# Shaping a minibinder against a bacterial hemerythrin domain protein

The target, a bacterial hemerythrin domain-containing protein: MTNAVELIRQDHQRVRGLFQRFEQAVTSAQRKEVAEQTVLALEVHAKLEENIFYPAVRDVGGMDLTMNEAEEEHHAAKLLALEVARTDPTNPYFEAKYHVLKEMVLHHMNEEESDILPRAEQLGEGRLAQIGAEMERRRPEYLDEARRMLRGDILAMIKGLIERTREAGGRR

The starting binder, 73 residues long: MTEKEKEELSRGFQAFLAVELEDYLEFMKEKGSDDPEEAAYEWVSKQSSELDLTEEEMDVLVQAALEVLEANQ

In silico complex, binder last:
């Protein structure tokens, strides 16, 4: 299996592919489907980094500000992802919300690839392989967790649609 | 509900069905052969219990579930 840095780069390419698929989608349903896959991929990726990769990278030394900024970028991305997951695909702001999420995530991934990942190589091949193996071992669990979160966010979206419909129609 | 409101709700629930698709299709394979509408109602009722749906809203969700079933056969 690949080392941790290679796994992070692979996940980034998968996310970039999802951004391209969103732009290629032609219907609201297709856009929402790709957006859901995006949110899942981001949640799993964030869990792998926060729980496994970032703690190990802090061992490189001199990385604290960089890692704190990365974690705050994750926090911001999670808030945007929550907005996307809870917005119905016919909402006039849906595509704008996705676009803002995409730009935030692209910025984060580009900075990570240019700074964090090259410096993480200092951990050495053996340590990176060990970290990568742990990331792969935990990935199924994090995917299950992310799916449960997304399910809850979509139910909240549906509840919001129902509440707005009842208010607009005066039906109680 | 207006037709636009029904469409919005239907699309929202189809997003939910996309996340739960494998579970939904398996359930319908086991229980839906004789009366798909009744089986879909049962599944949707279980998934939507926290939403306190009106009869009209429930009907929209059930029809969305049946549309997803047809699209995957």
């Amino acid at each position: 299996m690949t080392n941790a840095v290679e796994l992070i780069r692979q996940d980034h390419q998968r996310v970039r592919g999802l951004f391209q698929r969103f732009e290629q989608a032609v219907t609201s349903a297709q856009r929402k489907e790709v957006a859901e896959q995006t949110v899942l991929a981001l949640e799993v990726h964030a869990k792998l980094e926060e729980n496994i990769f970032y703690p190990a990278v802090r061992d490189v030394g001199g990385m604290d500000l960089t890692m704190n900024e990365a974690e705050e970028e994750h926090h911001a991305a999670k808030l945007l992802a929550l907005e996307v997951a809870r917005t119905d695909p016919t909402n006039p702001y849906f595509e704008a919300k996705y676009h803002v999420l995409k730009e935030m995530v692209l910025h984060h991934m580009n900075e990570e690839e240019s700074d964090i990942l090259p410096r993480a190589e200092q951990l050495g091949e053996g340590r990176l392989a060990q970290i990568g193996a742990e990331m792969e071992r935990r990935r199924p669990e994090y995917l299950d967790e992310a799916r449960r979160m997304l399910r809850g966010d979509i139910l909240a979206m549906i509840k919001g649609l129902i509440e707005r419909t009842r208010e607009a129609g005066g039906r109680r | 509900m207006t037709e636009k409101e029904k469409e919005e709700l239907s699309r929202g629930f189809q997003a939910f069905l996309a996340v739960e698709l494998e579970d939904y299709l398996e359930f319908m394979k086991e229980k839906g052969s004789d009366d798909p509408e009744e089986a879909a109602y049962e599944w949707v009722s279980k998934q939507s219990s926290e939403l306190d749906l009106t009869e009209e809203e429930m009907d929209v969700l059930v029809q969305a579930a049946l549309e997803v079933l047809e699209a995957n056969q």

The binder's first helix lies against a greasy stretch of the target that includes Leu150, Ile154, Leu155 and Ile162. Charged pairs border it: binder Glu20 meets target Arg151, and binder Glu57, on the third helix, meets target Arg166.

All structures and binding outcomes here are computer predictions, not measurements. Each step makes substitutions in the best design so far, the incumbent, and is compared with it.

## The rim and the hydrophobic middle

Step 1 changes Asp52 to Gly and Asn72 to His, and the modelled interaction gets much stronger. Loop position 52 keeps its backbone hydrogen bond to target Arg166, while His72, on the third helix, adds a hydrogen bond to target Glu33. Elsewhere, binder Arg11 gains a salt bridge to target Asp88. Neither substitution can take sole credit, and both carry forward.

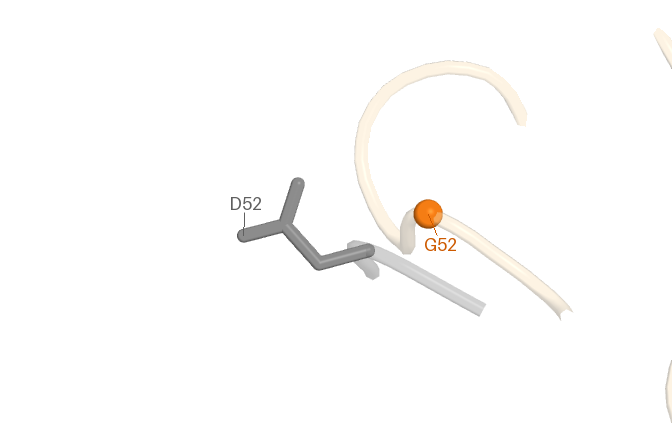
Asp52 to Gly, with no target residue near enough to draw; close-ups show old side chains in gray, new ones in orange and target residues in blue. Only one of the repeated predictions is pictured each time, with dashes for its possible hydrogen bonds; the text counts only contacts that most of the models share.

Step 2, Gly12 to Ala in the first helix, comes out ahead in the prediction and is kept. Glycine only grazes target Ile154 and Ile158, whereas alanine rests against Ile158. The added methyl probably fills a small hydrophobic gap, and alanine also favors a helix more than glycine does.

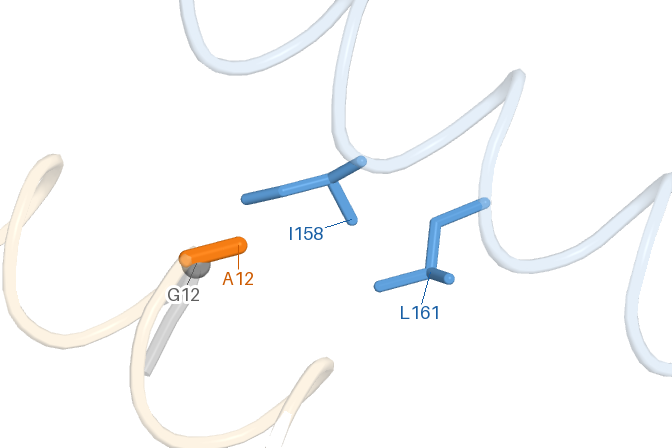
Gly12 to Ala beside target Ile158 and Leu161.

## Facing the Asp88 loop

Step 3 combines Arg11 to Asn, Leu21 to Gln and Leu61 to Phe. The modelled interaction gets much weaker, and the incumbent stays. Arg11 lies along the target loop from Asp88 to Thr90 and pairs with Asp88; the shorter, neutral asparagine merely brushes that area. Neither Gln21 nor Phe61 holds a steady target contact.

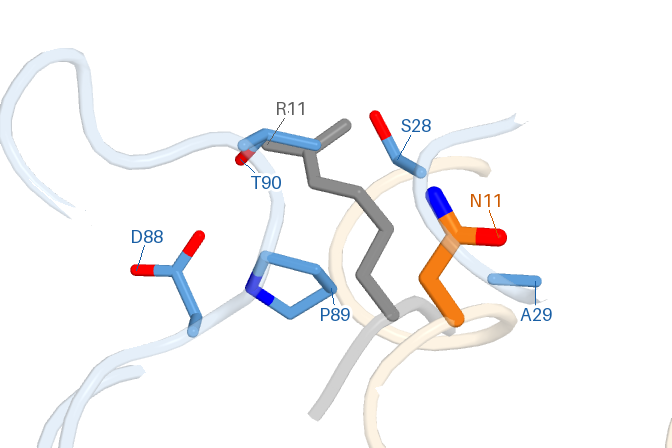
Arg11 to Asn near target Ser28, Ala29, Asp88, Pro89 and Thr90.

Step 4 tries Arg11 to Asn alone, which also finishes far behind in the prediction. Asn11 touches target Pro89 but gives up Asp88 and Thr90. In this background, arginine's reach and charge appear to secure the binder to the loop.

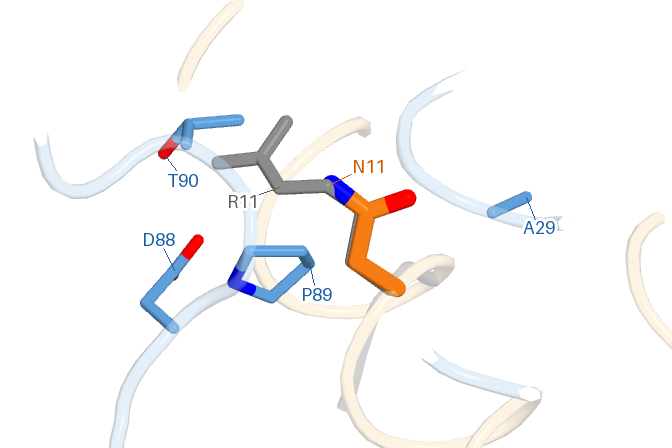
Arg11 to Asn with target Ala29, Asp88, Pro89 and Thr90.

## Around the target's arginines and Ile158

In step 5, Asp23 to Ser leaves the modelled interaction about the same, so the incumbent stands. This first-helix position loses its salt bridge to target Arg147, as does binder Glu20, while binder Glu5 gains one to target Arg172. The Arg147 pairing seems dispensable, or else is offset.

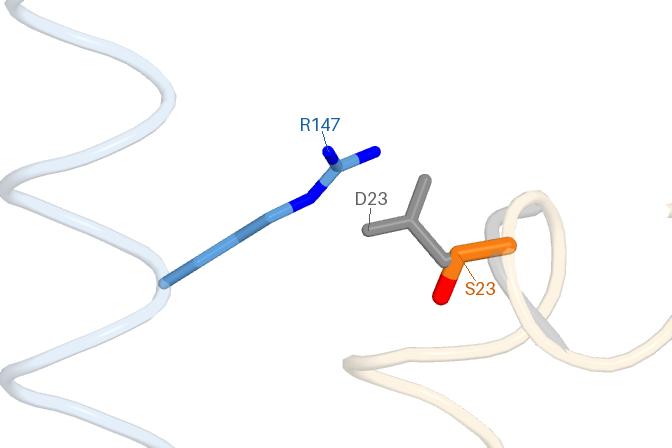
Asp23 to Ser beside target Arg147.

Step 6 brings Arg11 to Lys, Gln47 to Arg and Glu57 to Arg, and falls far behind in the prediction. The variant has no reliable placement on the target. Swapping Glu57 for a positive residue would turn its salt bridge with target Arg166 into repulsion, a plausible cause, although the other substitutions may contribute.

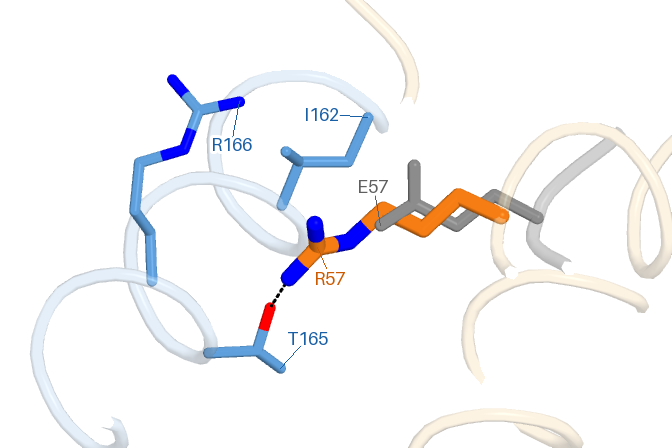
Glu57 to Arg near target Ile162, Thr165 and Arg166.

With Leu61 to Phe alone, in step 7, the modelled interaction gets much weaker. Leu61, on the third helix, has no steady target contact. The phenylalanine reaches target Ile158, but binder Phe13 loses its hold there, suggesting that the larger ring disturbs the binder's own packing.

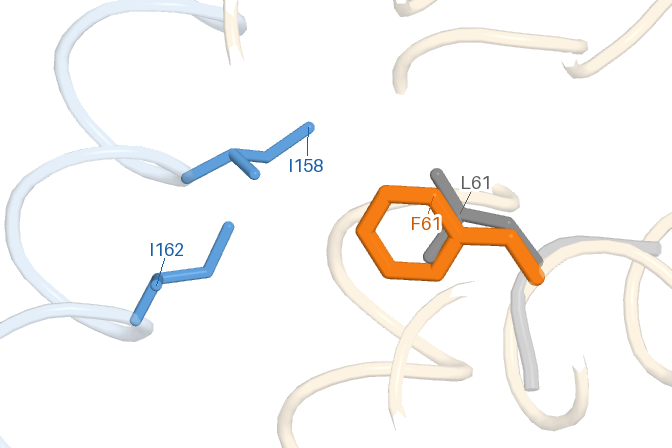
Leu61 to Phe near target Ile158 and Ile162.

Step 8 changes Phe16 to Leu, Glu20 to Arg and Leu21 to Phe, all in the first helix. It lands far behind in the prediction, without a dependable bound arrangement. In the incumbent, Phe16 covers target Arg151 and Leu155, and Glu20 pairs with target Arg147. Leucine offers less surface and arginine would face like charges, so either could be costly.

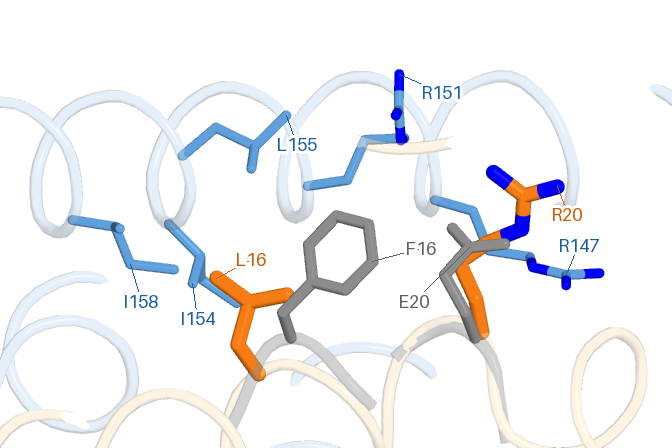
Phe16 to Leu and Glu20 to Arg, laid onto the incumbent's pose near target Arg147, Arg151, Ile154, Leu155 and Ile158.

## Along the first helix

Step 9 makes Glu8 to Leu, Arg11 to Asn and Gln14 to Val. The modelled interaction gets stronger, and this becomes the incumbent. Glu8 sits uncomfortably near the equally negative target Asp88; Leu8 removes that repulsion and lies against both Asp88 and target Leu161. Val14 settles onto target Ala29 and Glu33, where glutamine only skims Ala29. Binder Lys4 and Glu7 now reach target Thr90.

Asn11 again touches only target Pro89. Since it is costly alone, its partners evidently compensate. Perhaps Arg11 matters less once there is no acid at position 8 to balance.

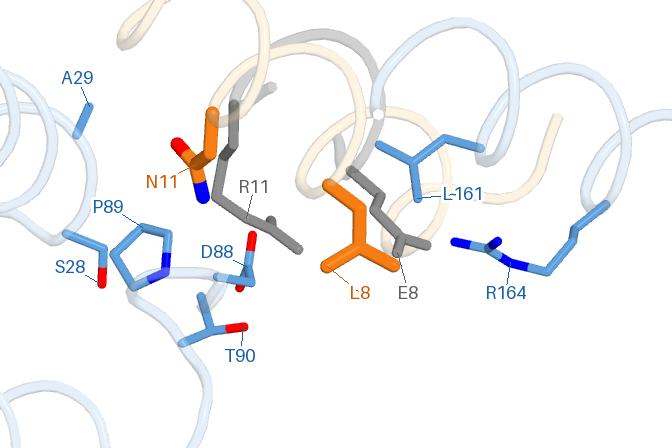
Arg11 to Asn and Glu8 to Leu near target Asp88, Pro89, Thr90 and Leu161.

Step 10, Leu9 to Ile with Ala12 to Ser, comes out roughly level in the prediction and is not adopted. Ile9 firms up a faint contact with target Leu161, and Ser12 meets target Ile158 as alanine does. Both new side chains are close in size to the old, which may explain the tolerance.

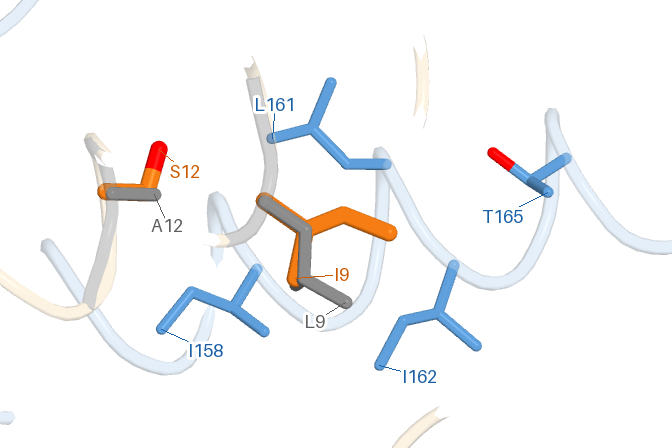
Leu9 to Ile and Ala12 to Ser among target Ile158, Leu161, Ile162 and Thr165.

Step 11 introduces Lys4 to Leu, Val19 to Met and Val68 to Tyr. The modelled interaction gets much weaker, and the binder's position becomes uncertain. Leucine cannot make Lys4's side-chain hydrogen bond to target Thr90. Methionine may also be too long for the spot Val19 fills among target Glu36, Arg147 and Leu150.

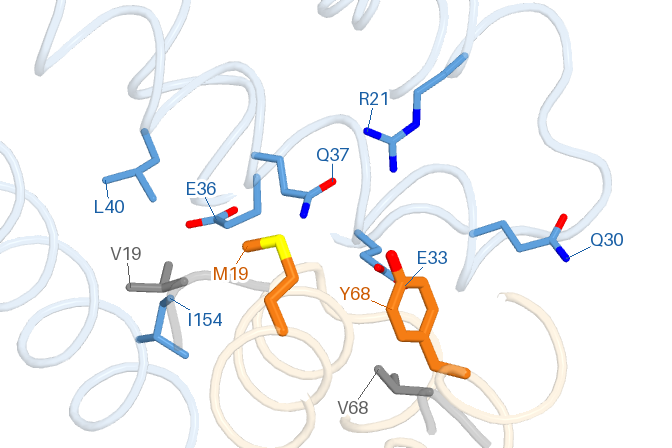
Val19 to Met and Val68 to Tyr, laid onto the incumbent's pose near target Glu33, Glu36, Gln37, Leu40 and Ile154.

In step 12, Met1 to Asn, Ala15 to Leu and Thr54 to Gln together come out far behind in the prediction. No convincing complex emerges. Ala15 nestles among target Lys32, Glu36 and Ile154, where leucine may not fit, though changing Met1 could also cost its contact with target Thr165.

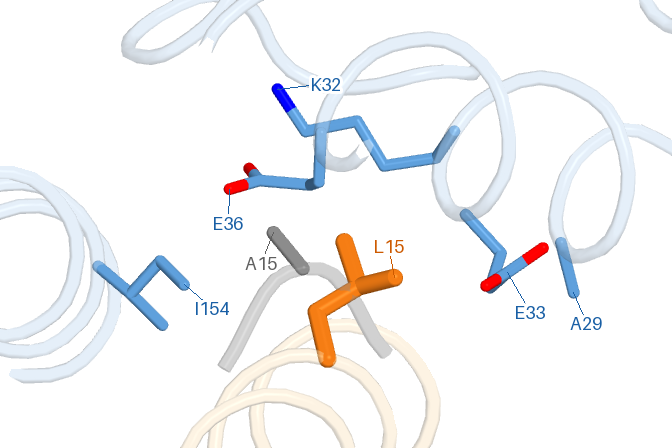
Ala15 to Leu among target Ala29, Lys32, Glu33, Glu36 and Ile154.

Step 13 swaps Leu8 to Lys, Val19 to Lys and Leu51 to Met. The modelled interaction gets much weaker, with no trustworthy placement. The lysines would put charge where nonpolar side chains meet target Leu161 and Leu150, and Lys19 would also neighbor target Arg147. These are likely liabilities, but neither is tested separately.

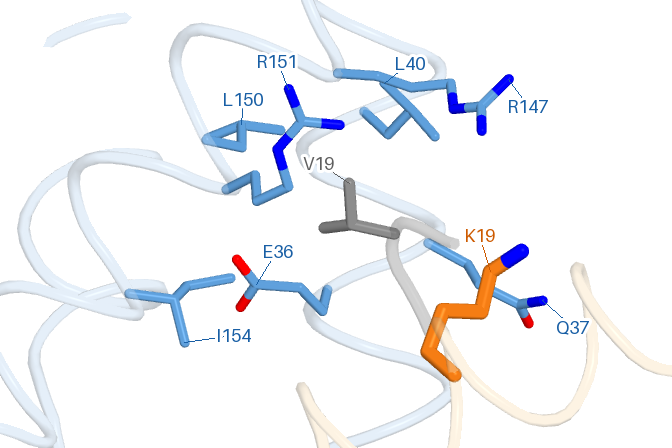
Val19 to Lys, laid onto the incumbent's pose near target Glu36, Arg147, Leu150, Arg151 and Ile154.

Leu21 to Ile, step 14, comes out behind in the prediction. Either side chain only grazes target Glu33 and Gln37, so the local contacts do not explain it. Binder Phe13 and Phe16 lose touch with target Ile158 and Ile154 respectively, hinting that the branched isoleucine shifts the helix.

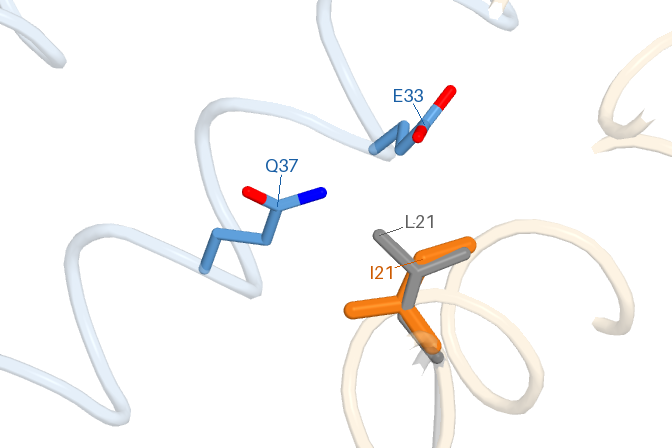
Leu21 to Ile beside target Glu33 and Gln37.

Step 15 makes Asn11 to Arg, Val14 to Lys and Gly52 to Asp, and the modelled interaction gets much weaker. The restored arginine just brushes target Thr90, without recovering its salt bridge. Lys14 lacks valine's contacts with target Ala29 and Glu33, while Asp52 keeps the backbone bond to target Arg166. Arginine's value at position 11 seems to depend on its neighbors.

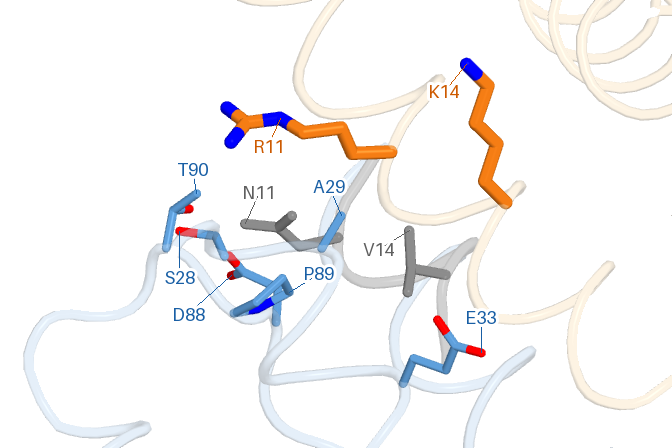
Asn11 to Arg and Val14 to Lys near target Ala29, Glu33, Asp88, Pro89 and Thr90.

Step 16, with Asn11 to Lys, Ala15 to Trp and Asp23 to Ala, ends up far behind in the prediction. The binder finds no well-defined position. Removing Asp23's charge has little effect in step 5, so suspicion falls more on tryptophan crowding alanine's space, though Lys11 cannot be excluded.

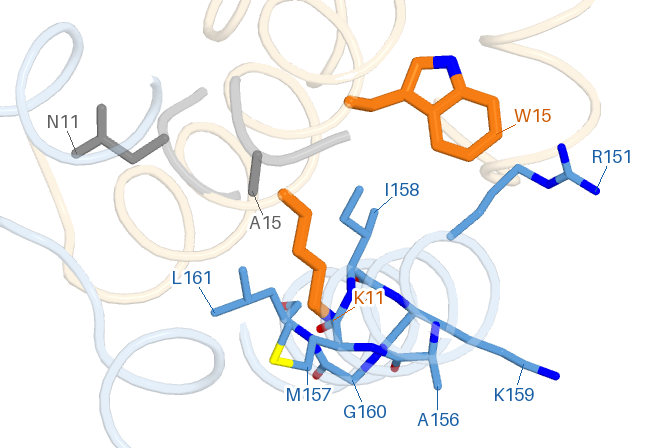
Ala15 to Trp and Asn11 to Lys, laid onto the incumbent's pose, with target residues including Arg151, Ile158 and Leu161.

Step 17 changes Ala15 to Met, Ala18 to Trp and Leu53 to Met. The modelled interaction gets much weaker. Met15 keeps target Glu36 but loses Lys32 and Ile154, and Trp18 holds neither of alanine's contacts with target Glu33 and Glu36. Met53 still meets target Ile162. The added bulk probably pries the first helix away.

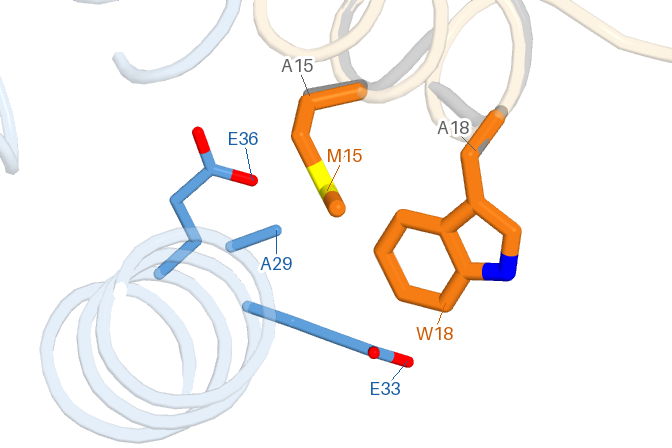
Ala15 to Met and Ala18 to Trp near target Ala29, Glu33 and Glu36, with the old binder laid onto the new pose.

## The whole interface

The best design comes from step 9. It is far ahead of the start in the prediction, with a confidently modelled interface, and carries Glu8 to Leu, Arg11 to Asn, Gly12 to Ala, Gln14 to Val, Asp52 to Gly and Asn72 to His.

Its sequence: MTEKEKELLSNAFVAFLAVELEDYLEFMKEKGSDDPEEAAYEWVSKQSSELGLTEEEMDVLVQAALEVLEAHQ

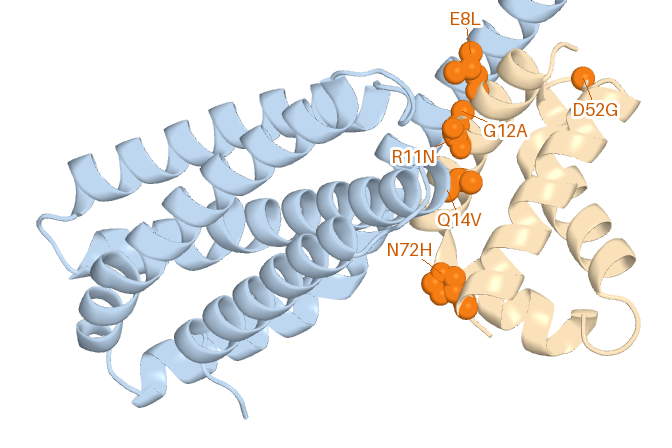
The final complex, with the target pale blue, the binder pale orange and side chains that differ from the start as orange spheres.

The predictions favor a close-fitting, largely nonpolar first helix. Binder positions 12, 15 and 18 suit small side chains, with alanine at 12 the clearest single gain. Phe13 and Phe16 cover the target's Ile154, Leu155 and Ile158 patch, and compact Val19 meets target Leu150. Near the target's Asp88 loop, the favored combination is Leu8, Asn11 and Val14; with Glu8 and Gln14, arginine does better than asparagine at 11.

At the rim, the favored design sets acidic Glu5, Glu20 and Glu57 against target arginines and His72 against target Glu33, while Asp23 appears optional. The predictions argue against phenylalanine at 61 and isoleucine at 21. Less certainly, because these come with other substitutions, they also disfavor bulk at 15, 18 and 19 and positive charges facing the target's arginines.